Client: Which surface of the target, a bacterial DUF86 domain-containing protein, does my 79-residue minibinder cover?

The target: MPHREWRIRIEDILNAIERTKRHINGLSEDQFSKDEKTIDAVIHTFAIIGEAASCVPREIQKKHPTIPWLEMTDMRNFIIHEYFGVSTRVLWKTIHDDLPMAVPLLKELLK

The starting binder: RVRYIDVAFEAEDDDGRPFRAEVRIAVDAETNEILDSPLSLYRALAREYRRHGLRIPSPAIRRRDRRGARAAARRELAR

Modelled complex:
């Protein structure tokens, strides 16, 4: 059934958000910006979030328009500048200001 | 190190009709890098849709409106 397949994608998003929070736990923004290994881990979790969101069927996305599907898909490409850049400022802000809003919406979808 | 600019631009509702949106954009005070991710812009635009009595439009329209917000911010930052 379509519900079973896309539910795995929702769980992937939620798990990746939780992993992101664990990766940065206890760091200041300054510490994060200098922690290349943690930055790479967070970029990886953002890629998971974006890919999982893109795999949710359009009919499900249409039924839940308040969930930022396309915005999550677009997120990784936004933080990686062409030619060797990672916007750690945008990354930090997104983790703290924006990602938490998606969690309750996604959890409601799994009920 | 973060400063904010307020920008106005022509956004679209779910029917493709234009309306004036006003959003606050976070900017790096030293580099003028726009710090708002697609999720940041979604949150700002969701408030604007609600303020205008509009429902949240389709993802494609939201992407267009996010691009409009960013373009308006770039114009404001240019001299």
């Amino acid at each position: 059934m379509p519900h079973r397949e896309w539910r795995i994608r929702i769980e992937d998003i939620l798990n990746a958000i939780e992993r992101t929070k664990r990766h940065i736990n206890g760091l200041s923004e300054d510490q994060f910006s200098k922690d290349e290994k943690t930055i790479d881990a967070v970029i990886h979790t953002f890629a998971i979030i974006g890919e999982a969101a893109s795999c949710v069927p359009r009919e499900i996305q249409k039924k839940h328009p308040t969930i930022p599907w396309l915005e999550m898909t677009d997120m990784r490409n936004f933080i990686i500048h062409e030619y060797f850049g990672v916007s750690t400022r945008v990354l930090w802000k997104t983790i703290h200001d924006d990602l938490p809003m998606a969690v309750p919406l996604l959890k409601e979808l799994l009920k | 190190r973060v400063r904010y600019i307020d920008v106005a631009f022509e956004a679209e509702d779910d029917d493709g009709r234009p309306f004036r949106a006003e959003v606050r954009i976070a900017v790096d005070a030293e580099t003028n890098e726009i710090l708002d991710s697609p999720l940041s812009l979604y949150r700002a635009l969701a408030r604007e849709y609600r303020r205008h009595g509009l429902r949240i439009p389709s993802p494609a329209i939201r992407r267009r409106d996010r691009r409009g917000a960013r373009a308006a911010a770039r114009r404001e930052l240019a001299r």

Consultant: A mostly helical face, spanning target residues 65 to 78 and 87 to 101, with both hydrophobic and charged side chains. All structures and binding outcomes here are computed, not measured. Each round mutates the binder and is compared with the best design so far.

Client: The first round pairs p.Leu35Gln with p.Pro38Thr. Loop residue Leu35 rests on target Arg89, and Pro38, starting the binder's first helix, on target Glu71, Asp74, Met75 and Phe78. Is complex formation favoured?

Consultant: Strongly disfavoured in the prediction, with no reliable pose. Both mutations make a nonpolar contact more polar, so either could be responsible.

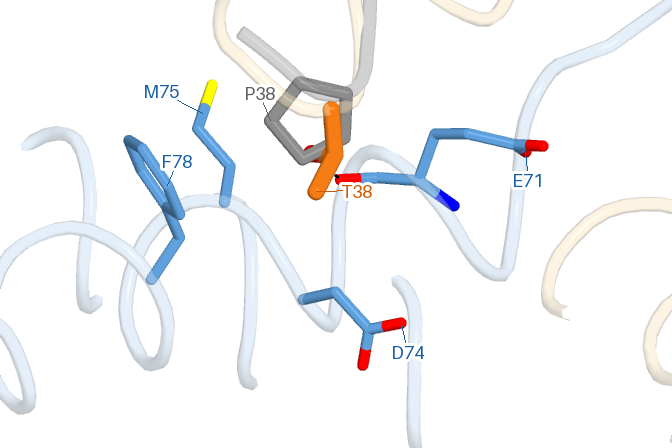
Position of p.Pro38Thr by target Glu71, Asp74, Met75 and Phe78, with the old side chain gray, the new orange and the target blue. Each close-up shows one of several predicted models, with close polar atoms joined by dashes; the description keeps to bonds found in a majority of the models.

Client: Arg70, in the binder's second helix, leans on target Phe78. Does p.Arg70Ile strengthen binding?

Consultant: No, predicted binding stays about the same. Ile70 keeps no consistent contact, suggesting that the one with Phe78 is dispensable.

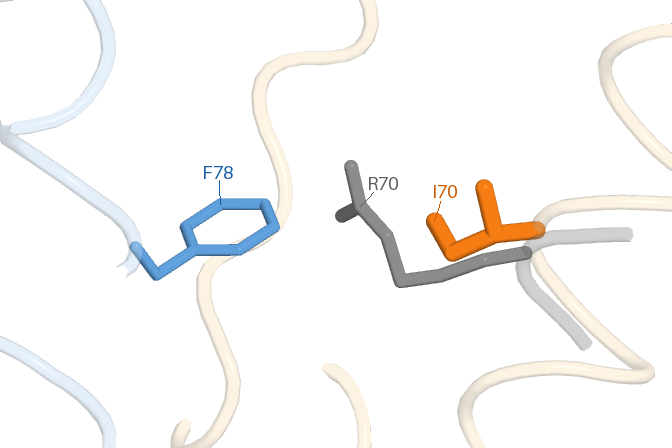
Close-up of p.Arg70Ile with target Phe78.

Client: In that helix, Arg62 forms a salt bridge with target Glu71, while Arg63 bridges to target Asp74 and lies against target Leu70. Up, down or flat after p.Arg62Leu with p.Arg63Phe?

Consultant: Far down, as modelled, and the placement becomes uncertain. Hydrophobic side chains presumably cannot replace the charge pairing along this acidic stretch.

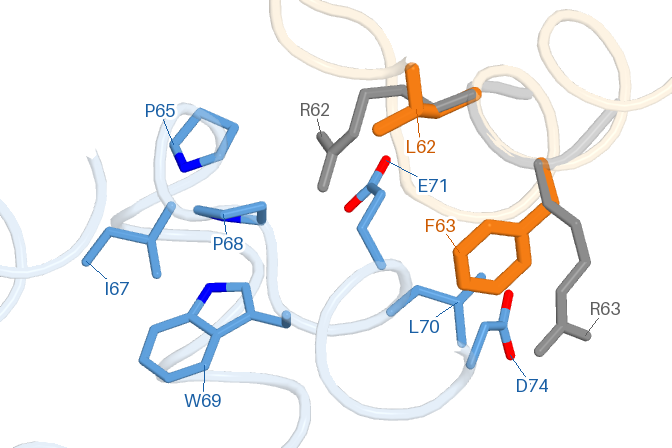
Overlay of p.Arg62Leu and p.Arg63Phe on the earlier pose, near target Leu70, Glu71 and Asp74.

Client: Leu39, in the first helix, nestles among target Pro68, Met75, Asp98 and Leu99. Could p.Leu39Val boost affinity?

Consultant: No, it is expected to stay level. Val39 keeps all but Leu99 and reaches target Glu71, though binder Ser37 and Ser40 each lose a hydrogen bond. A smaller aliphatic group apparently suffices.

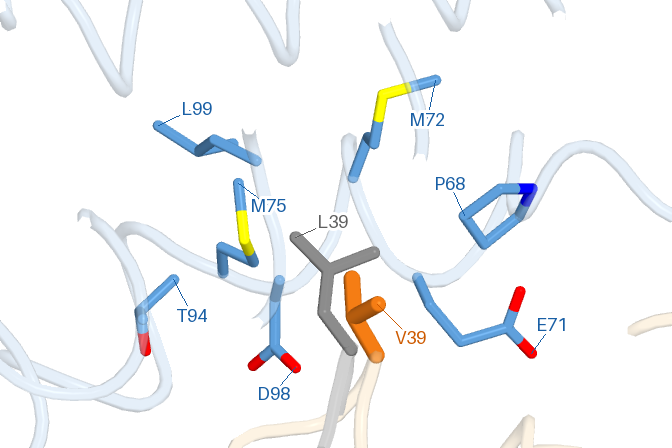
Close-up of p.Leu39Val among target Pro68, Glu71, Met75, Asp98 and Leu99.

Client: Loop residue Asp36 forms a salt bridge with target Lys93. Would I regret ordering p.Asp36Ile?

Consultant: Probably; predicted binding gets much worse. Ile36 finds no lasting partner, and hydrogen bonds from binder Ser37 to target Thr94 and binder Ser40 to target Lys93 vanish. The aspartate may organise this polar network.

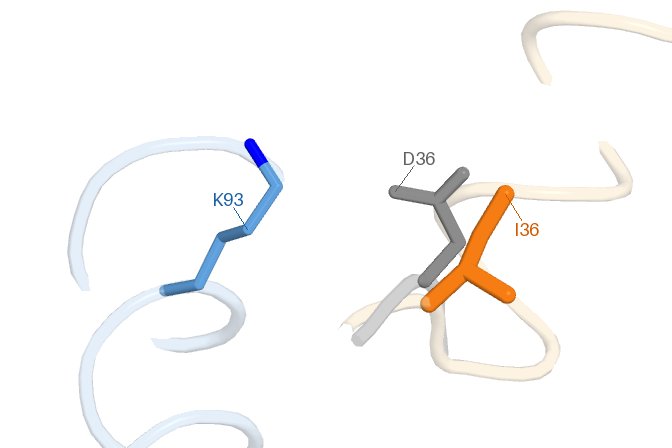
Close-up of p.Asp36Ile with target Lys93.

Client: Does p.Arg63Val alone, replacing the partner of target Leu70 and Asp74, favour the complex?

Consultant: The model strongly disfavours it and settles on no convincing pose. This isolates Arg63 as important, probably for its reach and positive charge.

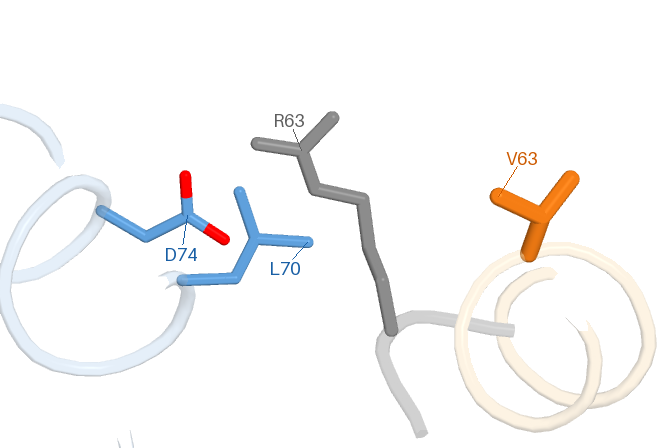
Overlay of p.Arg63Val on the earlier pose, beside target Leu70 and Asp74.

Client: Do p.Leu39Pro and p.Arg70Met together strengthen binding? They replace the residues against target Met75 and Phe78, respectively.

Consultant: No, computed binding is far weaker, without a dependable pose. I suspect the proline, which restricts the backbone and has little reach, but the mutations aren't separated.

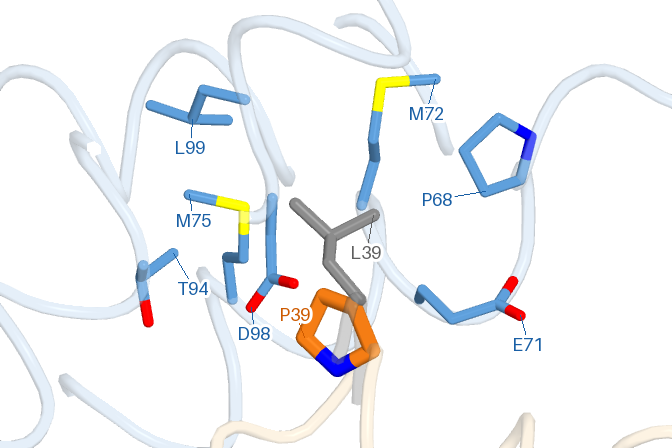
Position of p.Leu39Pro among target Pro68, Met75, Asp98 and Leu99.

Client: Next come p.Asp65Asn and p.Arg70Ser in the second helix. Asp65 has no regular target partner, and Arg70 has Phe78. Up, down or flat?

Consultant: Up, by prediction, so both carry forward. Neither new residue holds a target contact, and binder Arg66 even lets go of target Glu71. The contacts don't explain the gain.

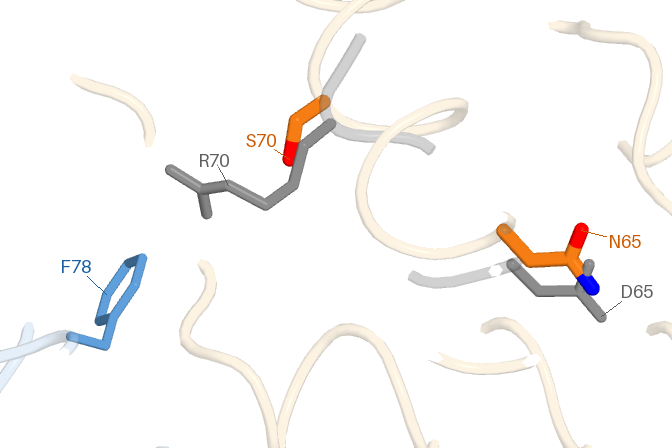
Close-up of p.Asp65Asn and p.Arg70Ser with target Phe78.

Client: Binder Arg1 sits near the like-charged target Arg89, and Ala26, on a strand, touches target Lys93. Could p.Arg1Glu with p.Ala26Tyr boost affinity?

Consultant: No, it likely stays level in the model. Glu1 only grazes Arg89, and Tyr26 still lies on Lys93. Neither seems to add much, so neither is kept.

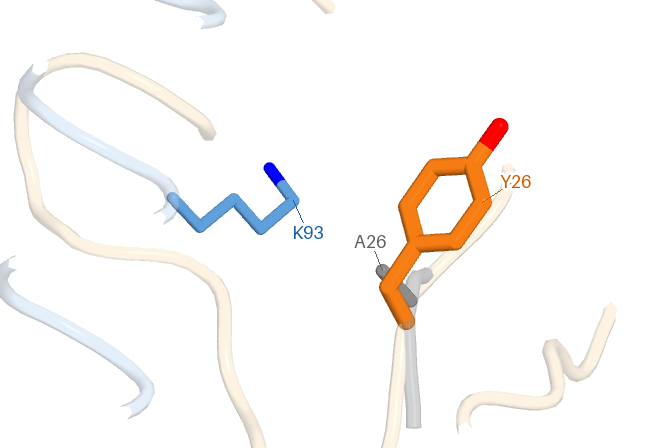
Close-up of p.Ala26Tyr with target Lys93.

Client: Leu39 now contacts target Pro68, Glu71, Met75 and Asp98. Is p.Leu39Tyr an order I'd regret?

Consultant: Probably; binding is predicted to fall sharply. Tyr39 hydrogen-bonds to the backbone of target Ala102, but binder Ser37 loses target Met75 and Thr94. The bulky ring may unseat the neighbouring loop.

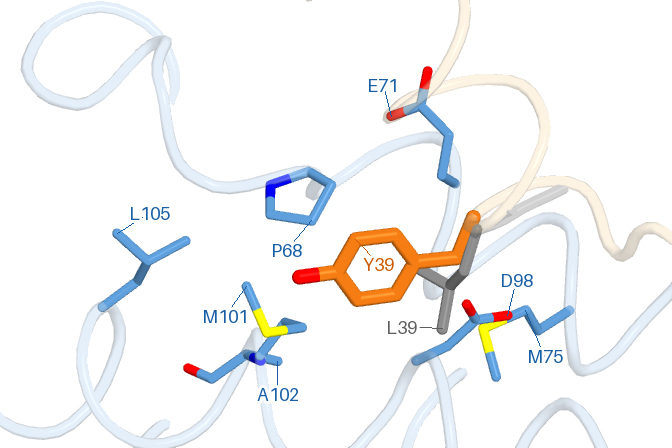
Close-up of p.Leu39Tyr among target Pro68, Met75, Asp98 and Ala102.

Client: In the first helix, Ser40 hydrogen-bonds to target Lys93 and Asp98. Arg43 pairs with Asp98, bonds to the target's Asp97 backbone and touches its Met101. Do p.Ser40Glu and p.Arg43Leu favour the complex?

Consultant: They heavily disfavour it in the prediction, leaving no trustworthy pose. Adding a negative charge beside Asp98 while removing a positive one plausibly causes repulsion.

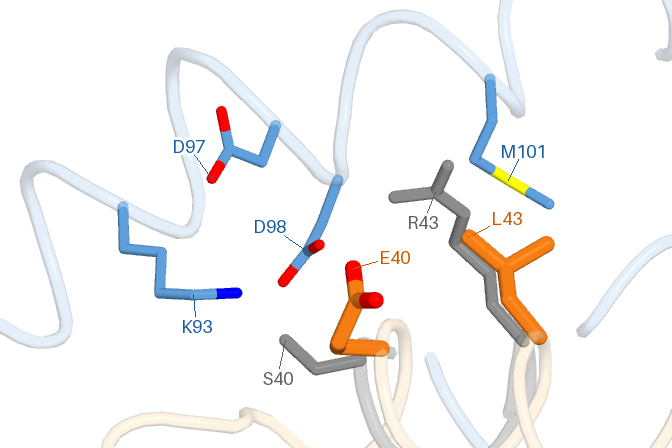
Positions of p.Ser40Glu and p.Arg43Leu by target Lys93, Asp97, Asp98 and Met101.

Client: Does p.Ala26Ser with p.Gly68Arg strengthen binding? Ala26 rests on target Lys93; Gly68, in the second helix, has no stable contact.

Consultant: Yes, predicted binding strengthens, and both join the best design so far. Ser26 merely brushes Lys93 and Arg68 finds no regular partner. Replacing glycine could steady the helix, but that is conjecture, and neither mutation can be credited alone.

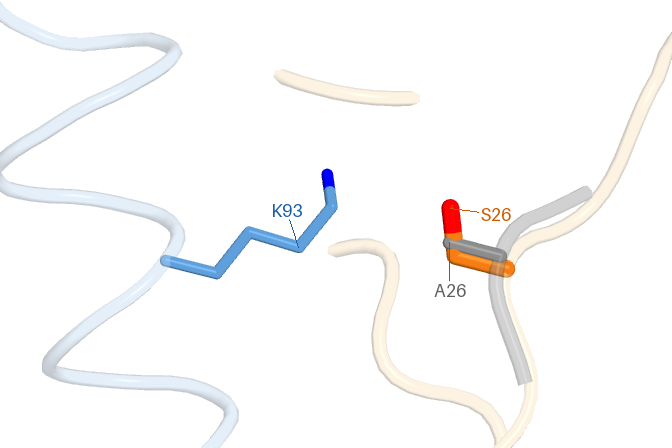
Close-up of p.Ala26Ser with target Lys93.

Client: Now p.Arg1Glu, near target Arg89, accompanies p.Asp36Lys, replacing the partner of target Lys93. Up, down or flat?

Consultant: Down, as computed. Glu1 hardly reaches Arg89, Lys36 just skims target Phe78 and Val90, and binder Ser40 again loses Lys93. The missing salt bridge is the likelier cause, as with isoleucine at 36.

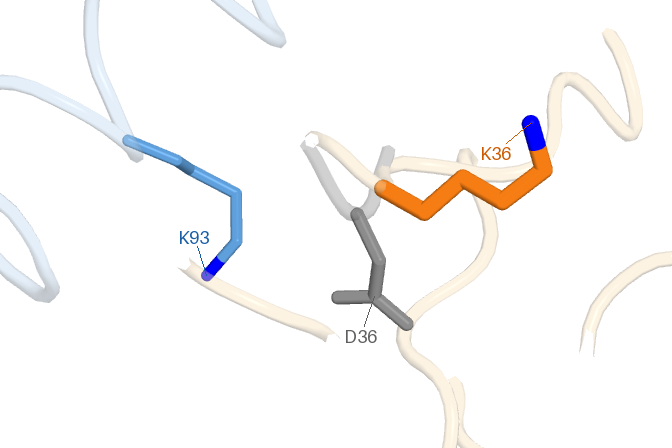
Close-up of p.Asp36Lys with target Lys93.

Client: Tyr42, in the first helix, hydrogen-bonds to the target's Thr66 backbone and contacts its Pro68, Glu71 and Met101. Could p.Tyr42Phe boost affinity?

Consultant: Yes, a boost is predicted, and it is carried forward. Phe42 sits against target Thr66, Pro68 and Glu71, while binder Leu39 gains target Met72 and binder Ile56 gains target Pro65. Dropping the hydroxyl may allow snugger packing that outweighs the hydrogen bond.

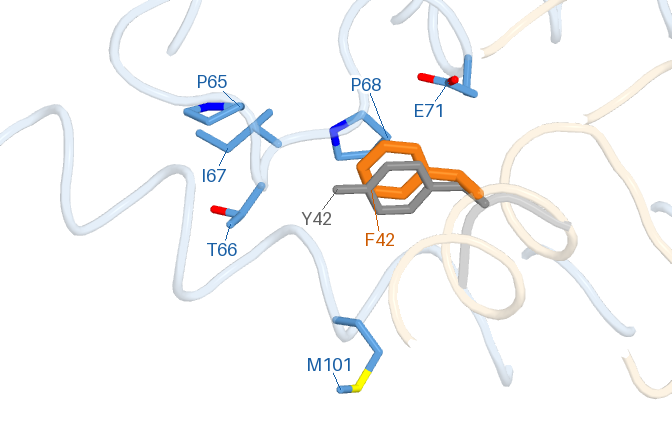
Close-up of p.Tyr42Phe with target Pro65, Thr66, Pro68, Glu71 and Met101.

Client: Would I regret p.Glu33Tyr with p.Arg63Glu? Loop residue Glu33 hydrogen-bonds to target Ser87, and Arg63 still holds target Leu70 and Asp74.

Consultant: Probably; modelled binding is far worse. Tyr33 loses touch with the target, and Glu63 puts a negative charge beside Asp74. That fits the earlier results at 63, though position 33 may contribute.

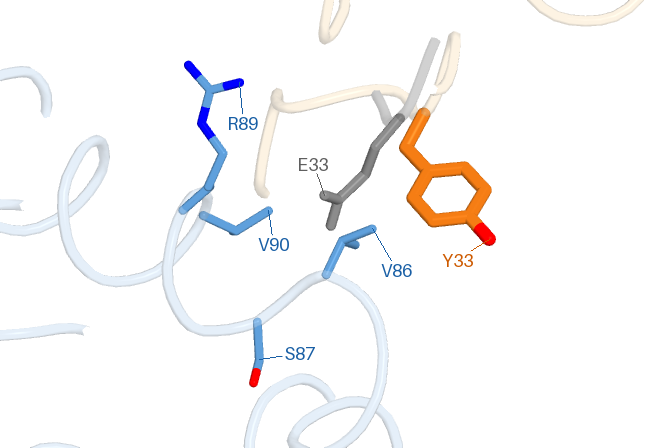
Close-up of p.Glu33Tyr with target Val86, Ser87, Arg89 and Val90.

Client: Is the complex favoured by p.Pro38Ser with p.Ser40Glu? Pro38 spans target Glu71, Asp74, Met75 and Phe78, and Ser40 links target Lys93 and Asp98.

Consultant: It is predicted to be strongly disfavoured. Ser38 keeps only Glu71, bonding to its backbone. Glu40 pairs with Lys93 but sits close to Asp98. Lost packing and repulsion could both outweigh the new bonds.

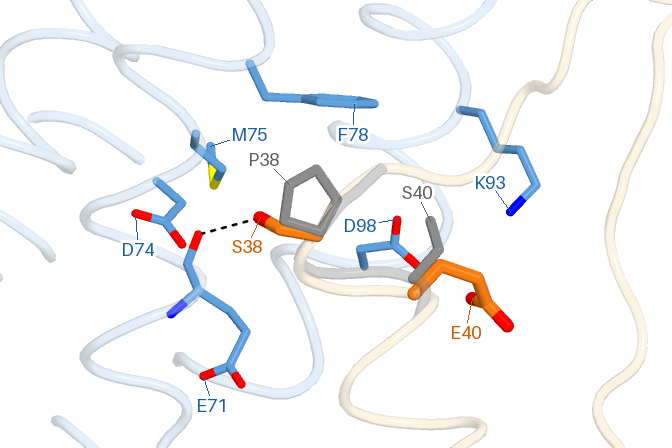
Close-up of p.Pro38Ser and p.Ser40Glu with target Glu71, Asp74, Met75, Phe78, Lys93 and Asp98.

Client: Arg66, in the second helix, now forms a salt bridge with target Asp74. Does p.Arg66Glu strengthen binding?

Consultant: No, predicted binding weakens. Glu66 lies against the like-charged target Glu71, and binder Ser37 and Pro38 shed contacts. This acidic patch appears to prefer positive partners.

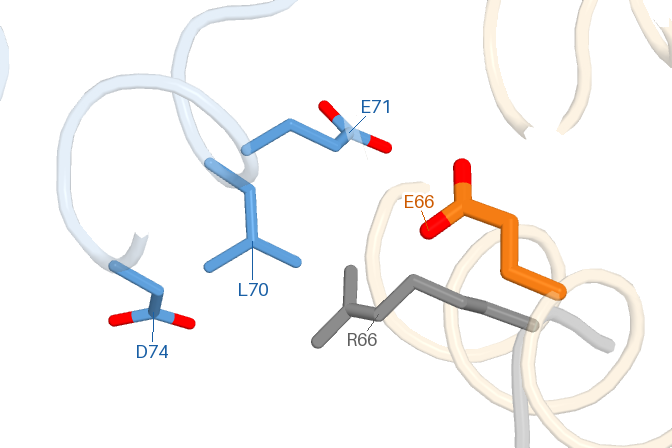
Close-up of p.Arg66Glu with target Leu70, Glu71 and Asp74.

Client: Up, down or flat for p.Ile5Val with p.Arg43Leu? Ile5, on the first strand, has no steady partner; Arg43 engages target Asp97, Asp98 and Met101.

Consultant: Down, in the model. Val5 stays out of contact. Leu43 still touches Asp98 and Met101 but forms neither the salt bridge nor the backbone hydrogen bond, which probably explains the drop, although Val5 could affect the fold.

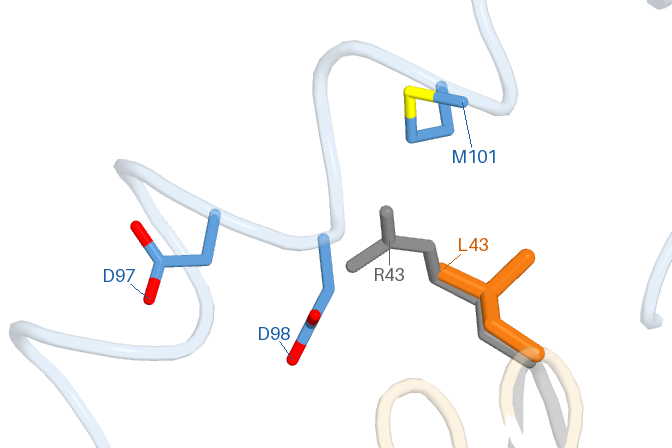
Close-up of p.Arg43Leu with target Asp97, Asp98 and Met101.

Client: Leu39 now lies among target Pro68, Glu71, Met72, Met75 and Asp98. Could p.Leu39Glu boost affinity?

Consultant: No, a large reduction is expected, and no credible pose emerges. A carboxylate is probably costly in a hydrophobic pocket flanked by two acids.

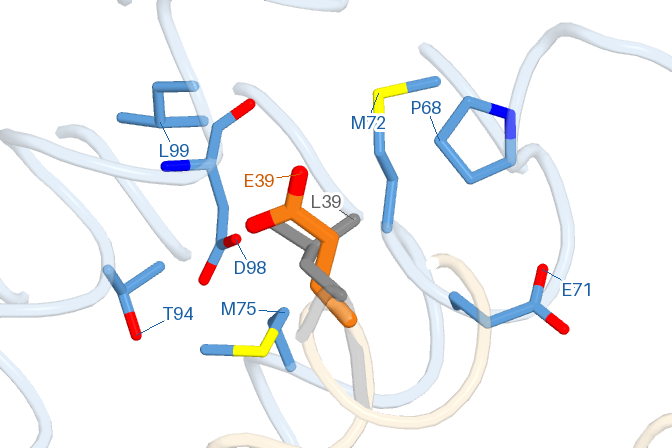
Overlay of p.Leu39Glu on the earlier pose, among target Pro68, Glu71, Met72, Met75 and Asp98.

Client: Which design comes out best overall?

Consultant: The one carrying p.Ala26Ser, p.Tyr42Phe, p.Asp65Asn, p.Gly68Arg and p.Arg70Ser. It is predicted to bind far better than the starting design, with a confidently modelled interface.

Its sequence: RVRYIDVAFEAEDDDGRPFRAEVRISVDAETNEILDSPLSLFRALAREYRRHGLRIPSPAIRRRNRRRASAAARRELAR

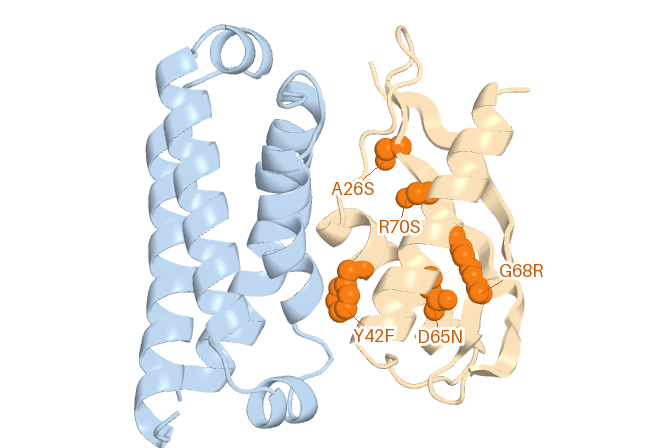
The final complex, with the target pale blue, the binder pale orange and side chains that differ from the start as orange spheres.

Client: So what does this target want from a binder?

Consultant: The predictions favour a nonpolar centre ringed by complementary charges. Around target Pro68 and Met75, that means leucine or valine at binder position 39, phenylalanine over tyrosine at 42, and probably proline at 38.

At the rim, they favour binder Arg63 and Arg66 facing target Asp74, and binder Asp36 facing target Lys93. Binder Arg43 and a small, neutral Ser40 appear to suit target Asp98, and binder Arg62 to suit target Glu71, though these were only changed alongside other mutations. Binder positions 26 and 70 tolerate variety.

Avoid bulk or negative charge at 39, acids facing target Glu71, Asp74 or Asp98, and trading the rim's salt bridges for hydrophobic side chains.